Student: The target is Response regulatory protein (Rrp-1) from an unclassified Marinomonas, possibly just one domain of it: MKNNQKVLIIDDDKNSLQILGNFLRDEFEISCAQTGIQGIRKAELYQPDLILLDLLMPYMSGLDTLSQLKKISATKHIPILILYSDTYRKEAYLAIEKGAYDCIRKPFDYLVIETRVKNALNPPAKFNIEESKITIP

The starting design is a 63-residue minibinder: MRTVEEVKEELIEFLEENGINYKVRETPSGTRIIPLFDEDIDDEIFDEAEKLVEEYENLLISV

Folding the sequences together gives this model.
């Protein structure tokens, strides 16, 4: 059964878009963008419930795109899952600190994708946050 | 054959012993532990932390 939730995928790699679309389109409404700029415009226009954002993109990186999405009033509330290769794993964890909800390592595993997407679509309510930060002295 | 709780405890102990801050997030799939690494983190420490995170996550998903 397909629900009404909308997922925007921002990734310049058409193979990634196809794989993620195949995993998700039976359950979610999918939109795609191949650049950070296009992704930001689509996020503002279509108001997706979740964004999957690749870190490695030409011209405008995934981290730059994340930063912009979190600054824009209309999009800063949208949860963002970072897609990364092993080469950029440290940057993926940095993205979490900068406001991404979670990250997903390539190559994509259906169960991991499904789990992370569903977790992000059911985050703590805005006024009922179920997250803590543990700081080591 | 370690339990998800045992691997969680090992992960947290490793993070704390190495001065690595982390987030604890309750999600529908369980408790998520997300390390917050400094940019200059030692590669061997990063690799071991990520290995423990992956082991923990695999157990969470399989349950």
């Amino acid at each position: 059964m397909k629900n009404n939730q909308k997922v925007l995928i921002i990734d310049d790699d058409k193979n990634s878009l196809q794989i993620l679309g195949n995993f998700l389109r039976d359950e979610f409404e999918i939109s795609c963008a191949q650049t950070g700029i296009q992704g930001i415009r689509k996020a503002e226009l279509y108001q997706p419930d979740l964004i999957l954002l690749d870190l490695l993109m030409p011209y405008m990186s995934g981290l730059d795109t994340l930063s912009q999405l979190k600054k824009i009033s209309a999009t800063k509330h949208i949860p963002i899952l970072i897609l990364y290769s092993d080469t950029y794993r440290k940057e993926a964890y940095l993205a979490i600190e900068k406001g991404a909800y979670d990250c997903i390592r390539k190559p994509f595993d259906y169960l991991v994708i499904e789990t992370r997407v569903k977790n992000a679509l059911n985050p703590p309510a805005k006024f009922n946050i179920e997250e803590s930060k543990i700081t080591i002295p | 054959m370690r339990t998800v709780e045992e691997v969680k405890e090992e992960l947290i102990e490793f993070l704390e012993e190495n001065g690595i801050n982390y987030k604890v997030r309750e999600t529908p799939s369980g408790t998520r532990i997300i390390p917050l690494f400094d940019e200059d983190i030692d590669d061997e420490i990063f690799d071991e932390a990520e290995k423990l995170v992956e082991e923990y996550e695999n157990l969470l998903i399989s349950v």

Tutor: All the structures and binding effects we discuss are computed rather than measured.

Student: What does E to D at position 50 do? In the binder's second helix, E50 forms a salt bridge with the target's R89.

Tutor: The modelled interface improves, and this variant becomes the template, the design that further changes build on. D50 keeps that bridge, adds one to the target's R105 and hydrogen bonds to its Y93. The shorter side chain probably positions the negative charge where both arginines can share it.

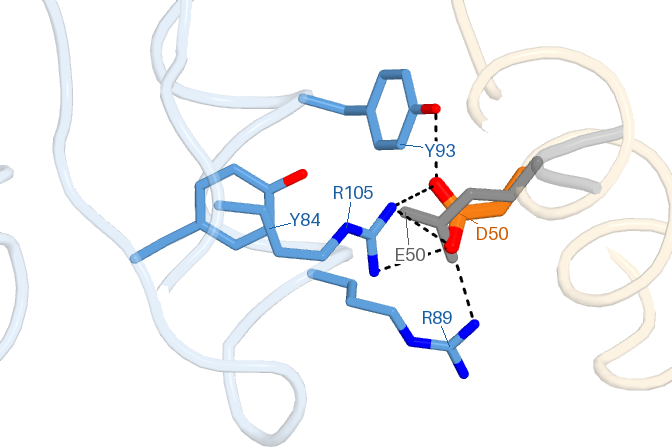
E to D at position 50 near the target's R89, Y93 and R105, with the old side chain gray, the new one orange and target residues blue. These views use one predicted model apiece and draw its polar contacts as dashes; the text counts only contacts that most of the models share.

Student: What about F to Y at position 37, a loop residue resting against the target's Y93?

Tutor: That is a large predicted loss, with no reliable placement of the binder. The added hydroxyl may be hard to accommodate, but there are no dependable contacts to confirm it.

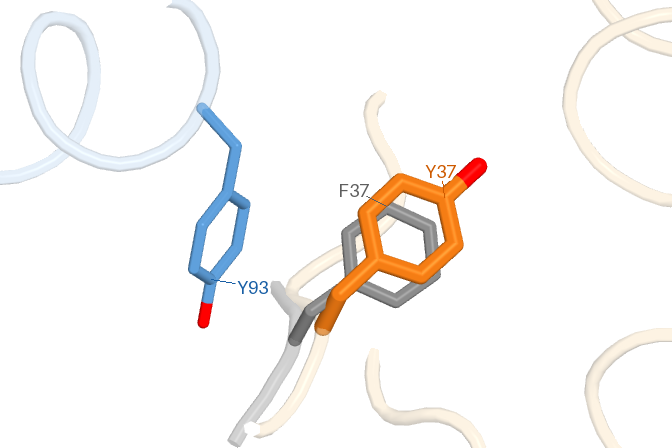
F to Y at position 37, beside the target's Y93.

Student: In the binder's first strand, K23 lies against the target's E131 and forms a salt bridge with it. How does K to V at position 23 fare?

Tutor: It is predicted to be harmless, though no better, so K23 stays. V23 only grazes the target's S132 and K133. The binder's R25 loses E131 and its E26 loses a backbone bond to E130, while its V24 gains a hydrogen bond to S132. The lysine's bridge seems dispensable.

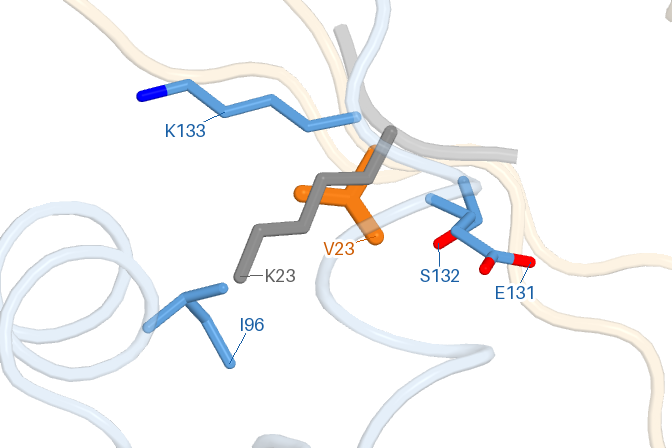
K to V at position 23, near the target's E131, S132 and K133.

Student: And F to Y at position 46? This second-helix ring nestles against the target's R89, K90 and Y93.

Tutor: The variant ranks far worse, and its binding arrangement is uncertain. Arginine and lysine have greasy stems that suit a plain ring, and a hydroxyl there might lack room or a partner.

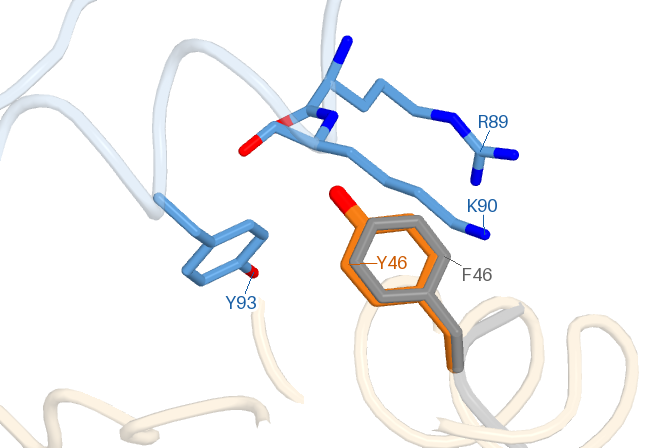
F to Y at position 46, overlaid on the template's pose with the target's R89, K90 and Y93.

Student: D50 engages the target's R89, R105 and Y93. What follows from D to L at position 50?

Tutor: It comes out behind in the prediction. L50 touches R89 and Y93 but cannot form the salt bridges or hydrogen bond, and the binder's F46 loses contact with Y93. Nonpolar contact apparently cannot replace charge here.

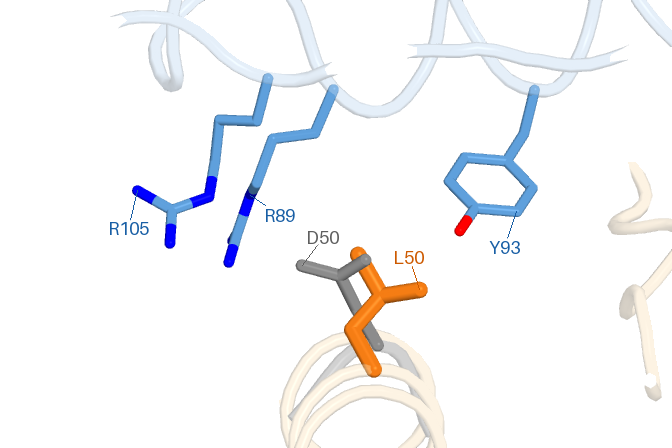
D to L at position 50, with the target's R89, Y93 and R105.

Student: The binder's Y22, in the first strand, meets the target's I134 through both backbone hydrogen bonding and packing. What about Y to M at position 22?

Tutor: The modelled interface deteriorates. M22 merely brushes the target's S132, the binder's V24 loses its backbone bond to that residue, and its N21 lets go of T135 and I136. The ring may help hold the two chains' strands side by side.

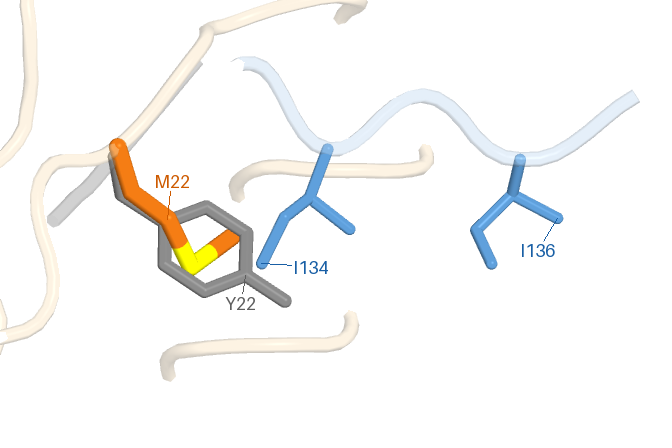
Y to M at position 22, near the target's I134 and I136.

Student: Does E to Q at position 16 matter? In the first helix, E16 leans on the target's I136.

Tutor: The ranking is essentially unchanged, and the template keeps E16. Q16 makes the same contact, which suggests that the charge matters little.

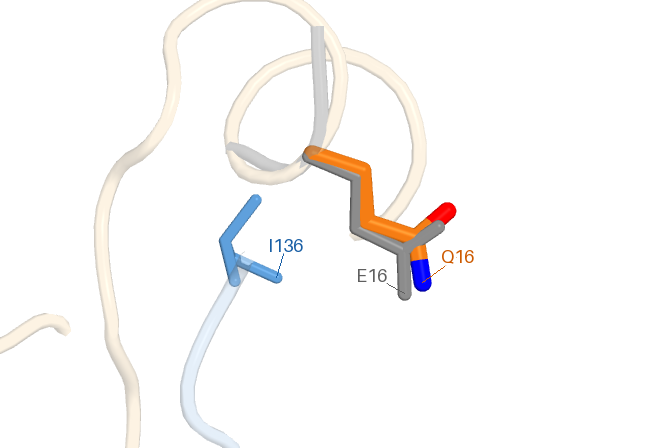
E to Q at position 16, beside the target's I136.

Student: The binder's loop residue N21 touches the target's T135 and hydrogen bonds to the backbone of I136. What happens with N to P at position 21?

Tutor: It is predicted to be harmful. P21 still touches T135, but the bond to I136 goes, as does the backbone bond between the binder's E26 and the target's E130. Proline cannot donate a hydrogen bond, and its rigidity may disturb the adjoining strand.

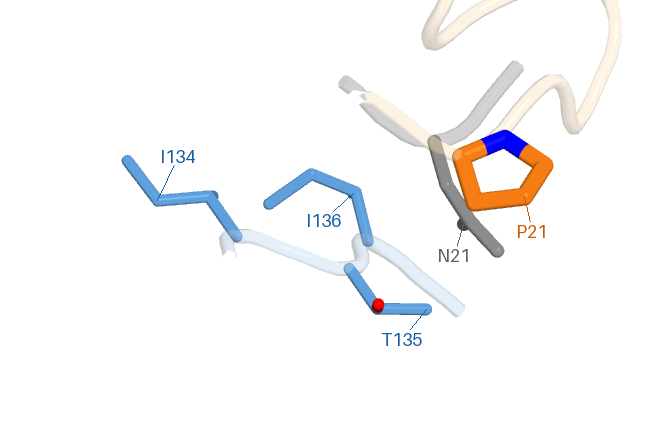
N to P at position 21, with the target's I134, T135 and I136.

Student: And N to L at position 21, replacing that same link to the target's T135 and I136?

Tutor: This ranks worse too. L21 lies along the target's K133, I134 and T135 without the hydrogen bond. The binder's Y22 and V24 lose their backbone pairing, and its R25 no longer rests on E131. Asparagine's polar anchor probably helps align the strand.

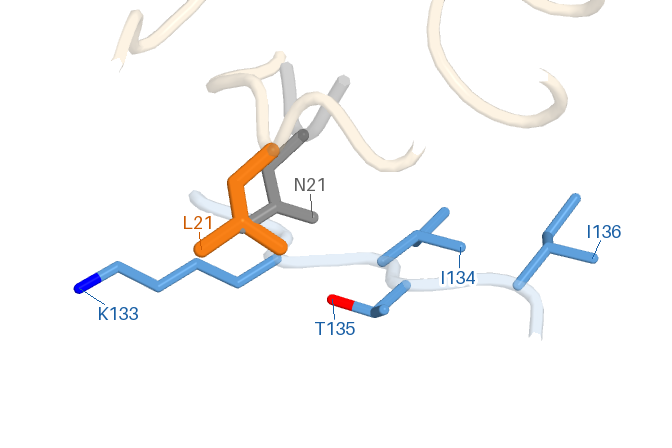
N to L at position 21, along the target's K133 to I136.

Student: What does L to S at position 36 do? This loop leucine sits against the target's E97 and K133.

Tutor: It brings a predicted gain, and S36 joins D50 in the template. Serine hydrogen bonds to E97. A small hydroxyl group plausibly suits these charged surroundings better than a greasy side chain.

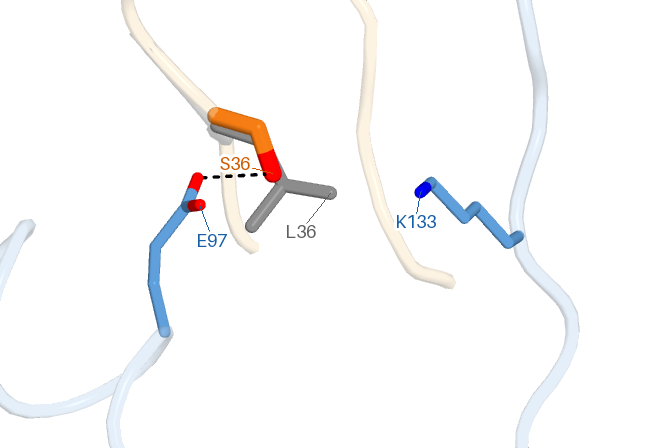
L to S at position 36, near the target's E97 and K133.

Student: What about Y to D at position 22, V to L at position 24 and E to Q at position 26 together? Their backbones pair with the target's I134, S132 and E130, respectively.

Tutor: The variant falls far behind in the prediction, with no trustworthy binding geometry. Losing the ring at position 22 may contribute, as the methionine result suggests, but the changes cannot be separated.

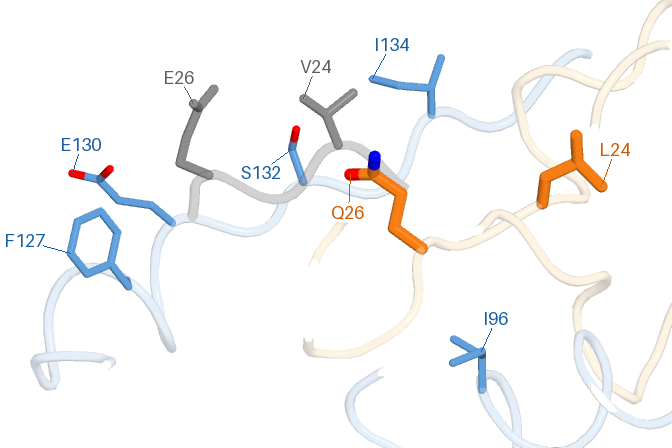
V to L at position 24 and E to Q at position 26, overlaid on the template's pose near the target's E130, S132 and I134.

Student: The binder's strand residue R25 hydrogen bonds to the backbone of the target's Y101, touches Y101 and E131, and forms a salt bridge with E131. How does R to K at position 25 fare?

Tutor: The modelled interface deteriorates sharply. K25 keeps the Y101 contacts but loses E131. Arginine's broad tip may be needed to span both, though the V23 variant lost that bridge harmlessly, so the contacts don't fully explain the drop.

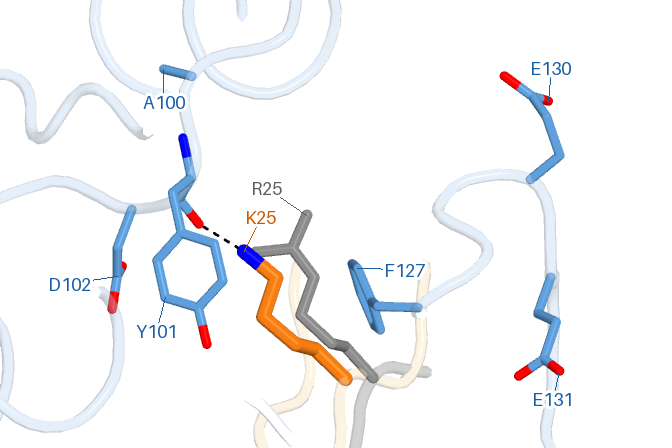
R to K at position 25, with the target's Y101, D102 and E131.

Student: With S36 in the template, what does N to P at position 21 do? N21 still holds the target's T135 and I136.

Tutor: Again it ranks worse. P21 now makes only glancing contact with the target's I134, T135 and I136, consistent with the hydrogen bond being useful.

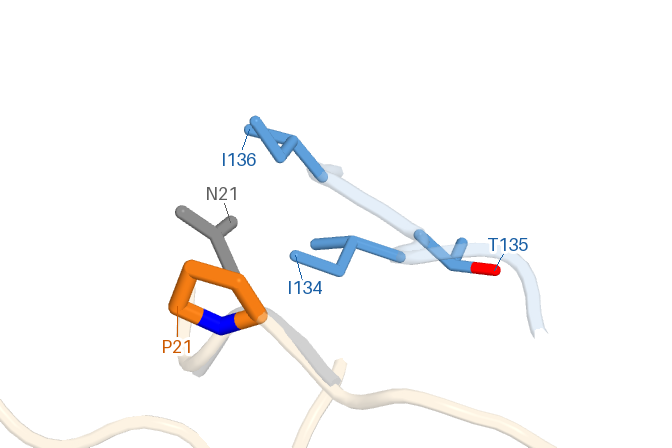
N to P at position 21, beside the target's I134, T135 and I136.

Student: Consider V to F at position 24, R to I at position 25 and R to I at position 32. V24 pairs with the target's S132, and R25 holds its Y101 and E131. R32, in the second strand, forms a salt bridge with its D102 and sits near its like-charged R116.

Tutor: Together they are predicted to be very harmful, leaving the binder's position unresolved. Removing arginines that face acidic partners is a plausible cause, but no single change can be blamed.

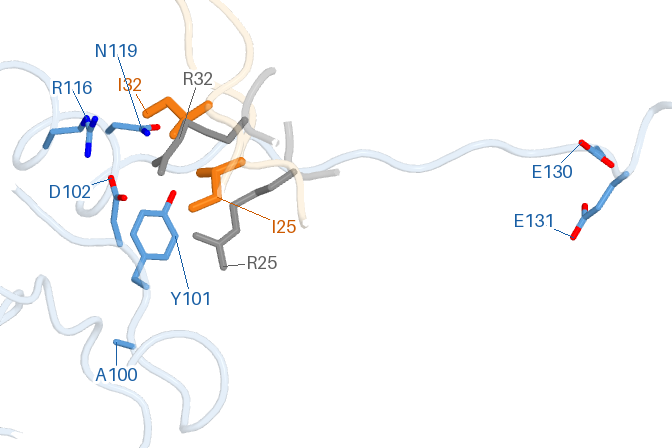
R to I at positions 25 and 32, near the target's Y101, D102, R116 and E131.

Student: What about D to Q at position 50, where the aspartate links the target's R89, R105 and Y93?

Tutor: The predicted loss is large, and no dependable complex emerges. Glutamine, like leucine, lacks the charge those arginines seem to favor. Why it fares worse than leucine is unclear.

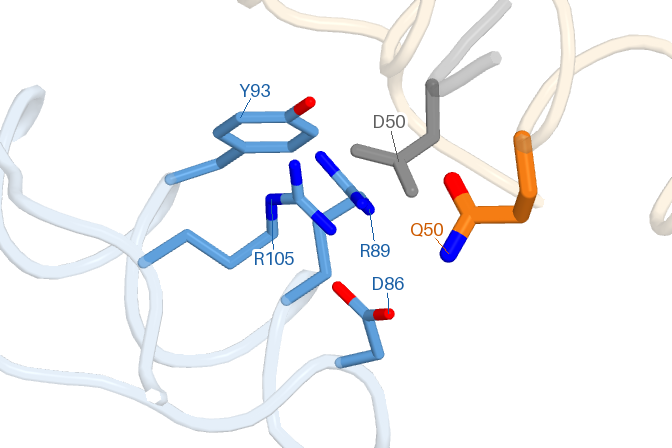
D to Q at position 50, among the target's R89, Y93 and R105.

Student: How about E to I at position 16, Y to A at position 22 and F to M at position 37? The old residues touch the target's I136, I134 and Y93, respectively.

Tutor: That combination ranks far worse. I16 hardly reaches I136, A22 keeps its backbone bond to I134 without the packing, and M37 still touches Y93. Losing the aromatic rings may be responsible, though nothing here isolates them.

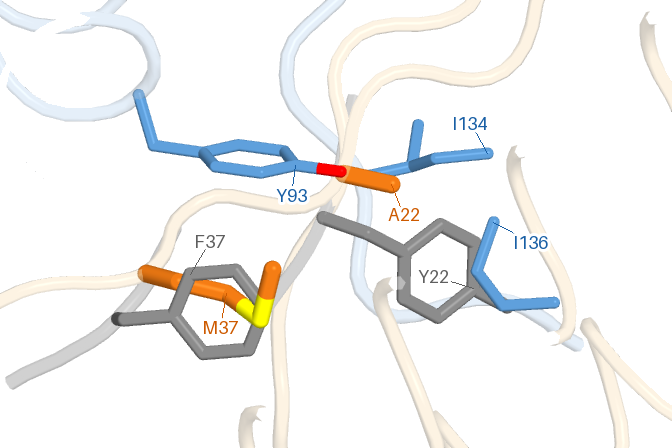
Y to A at position 22 and F to M at position 37, with the target's Y93, I134 and I136.

Student: Near the end of the second helix, the binder's I61 touches the target's V112. What does I to L at position 61 do?

Tutor: The prediction is about level, so the template stays. L61 reaches the target's L111, V112 and T115, but wider contact brings no clear benefit. Either nonpolar shape seems to fit.

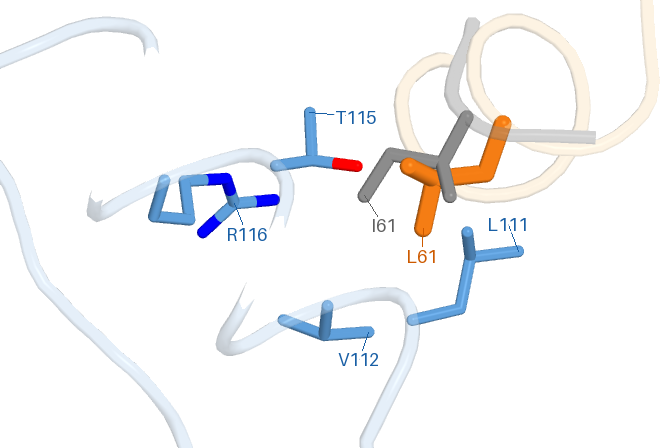
I to L at position 61, against the target's L111, V112 and T115.

Student: And K to R at position 23, S to Q at position 29 and I to L at position 61 together? K23 pairs with the target's E131, the loop residue S29 hydrogen bonds to its N119, and I61 touches its V112.

Tutor: This variant comes out ahead in the prediction, and all three changes are kept. R23 forms salt bridges with the target's E97 and E131 and lies against I96 and K133, despite the latter's like charge. Q29 keeps a bond to N119 and touches T115, while L61 meets V112 and T115. The binder's T27 loses its bond to N119, and its I34 loses contact with I96. Since L61 alone made little difference, R23 or Q29 may drive the gain, but neither is isolated.

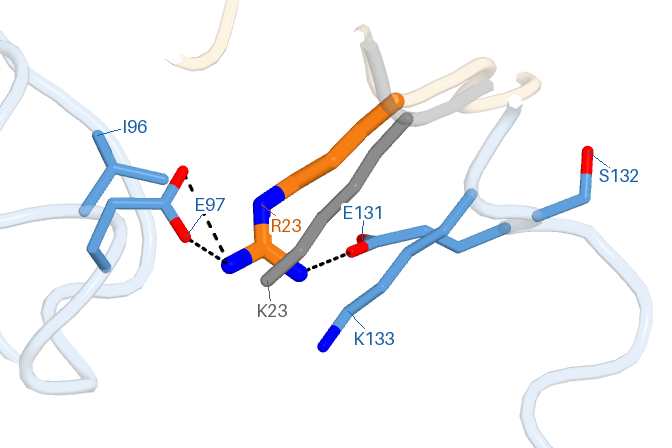
K to R at position 23, with the target's I96, E97, E131 and K133.

Student: Which design is best overall?

Tutor: That last variant, carrying R23, Q29, S36, D50 and L61. It ranks far better than the start, and its interface is predicted with confidence: MRTVEEVKEELIEFLEENGINYRVRETPQGTRIIPSFDEDIDDEIFDEADKLVEEYENLLLSV

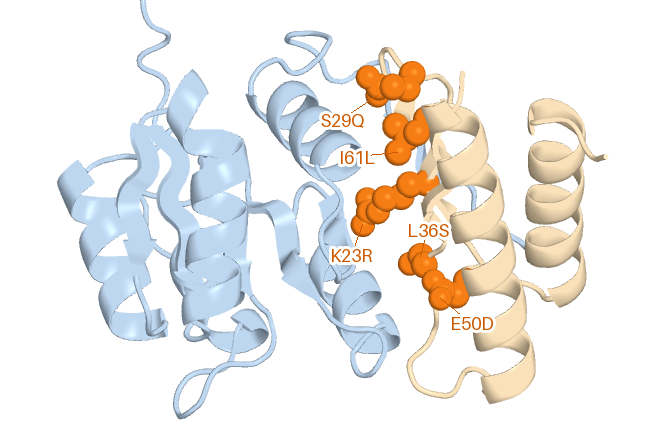
The final complex, with the target pale blue, the binder pale orange and the side chains that differ from the start as orange spheres.

Student: So what does this target want from a binder?

Tutor: The predictions favor a binder strand paired with the target's E130 to I134, supported by asparagine at binder position 21, tyrosine at 22 and arginine at 25. Around the target's Y93, they favor phenylalanines at 37 and 46, with a short acid at 50 between the target's R89 and R105. A small polar residue at 36 suits the target's E97. Arginine at 23 and glutamine at 29 are supported only in combination, while 16 and 61 tolerate similar side chains.

The predictions argue against tyrosine at 37 or 46, neutral residues at 50, proline or leucine at 21, removing the ring at 22, and even lysine at 25.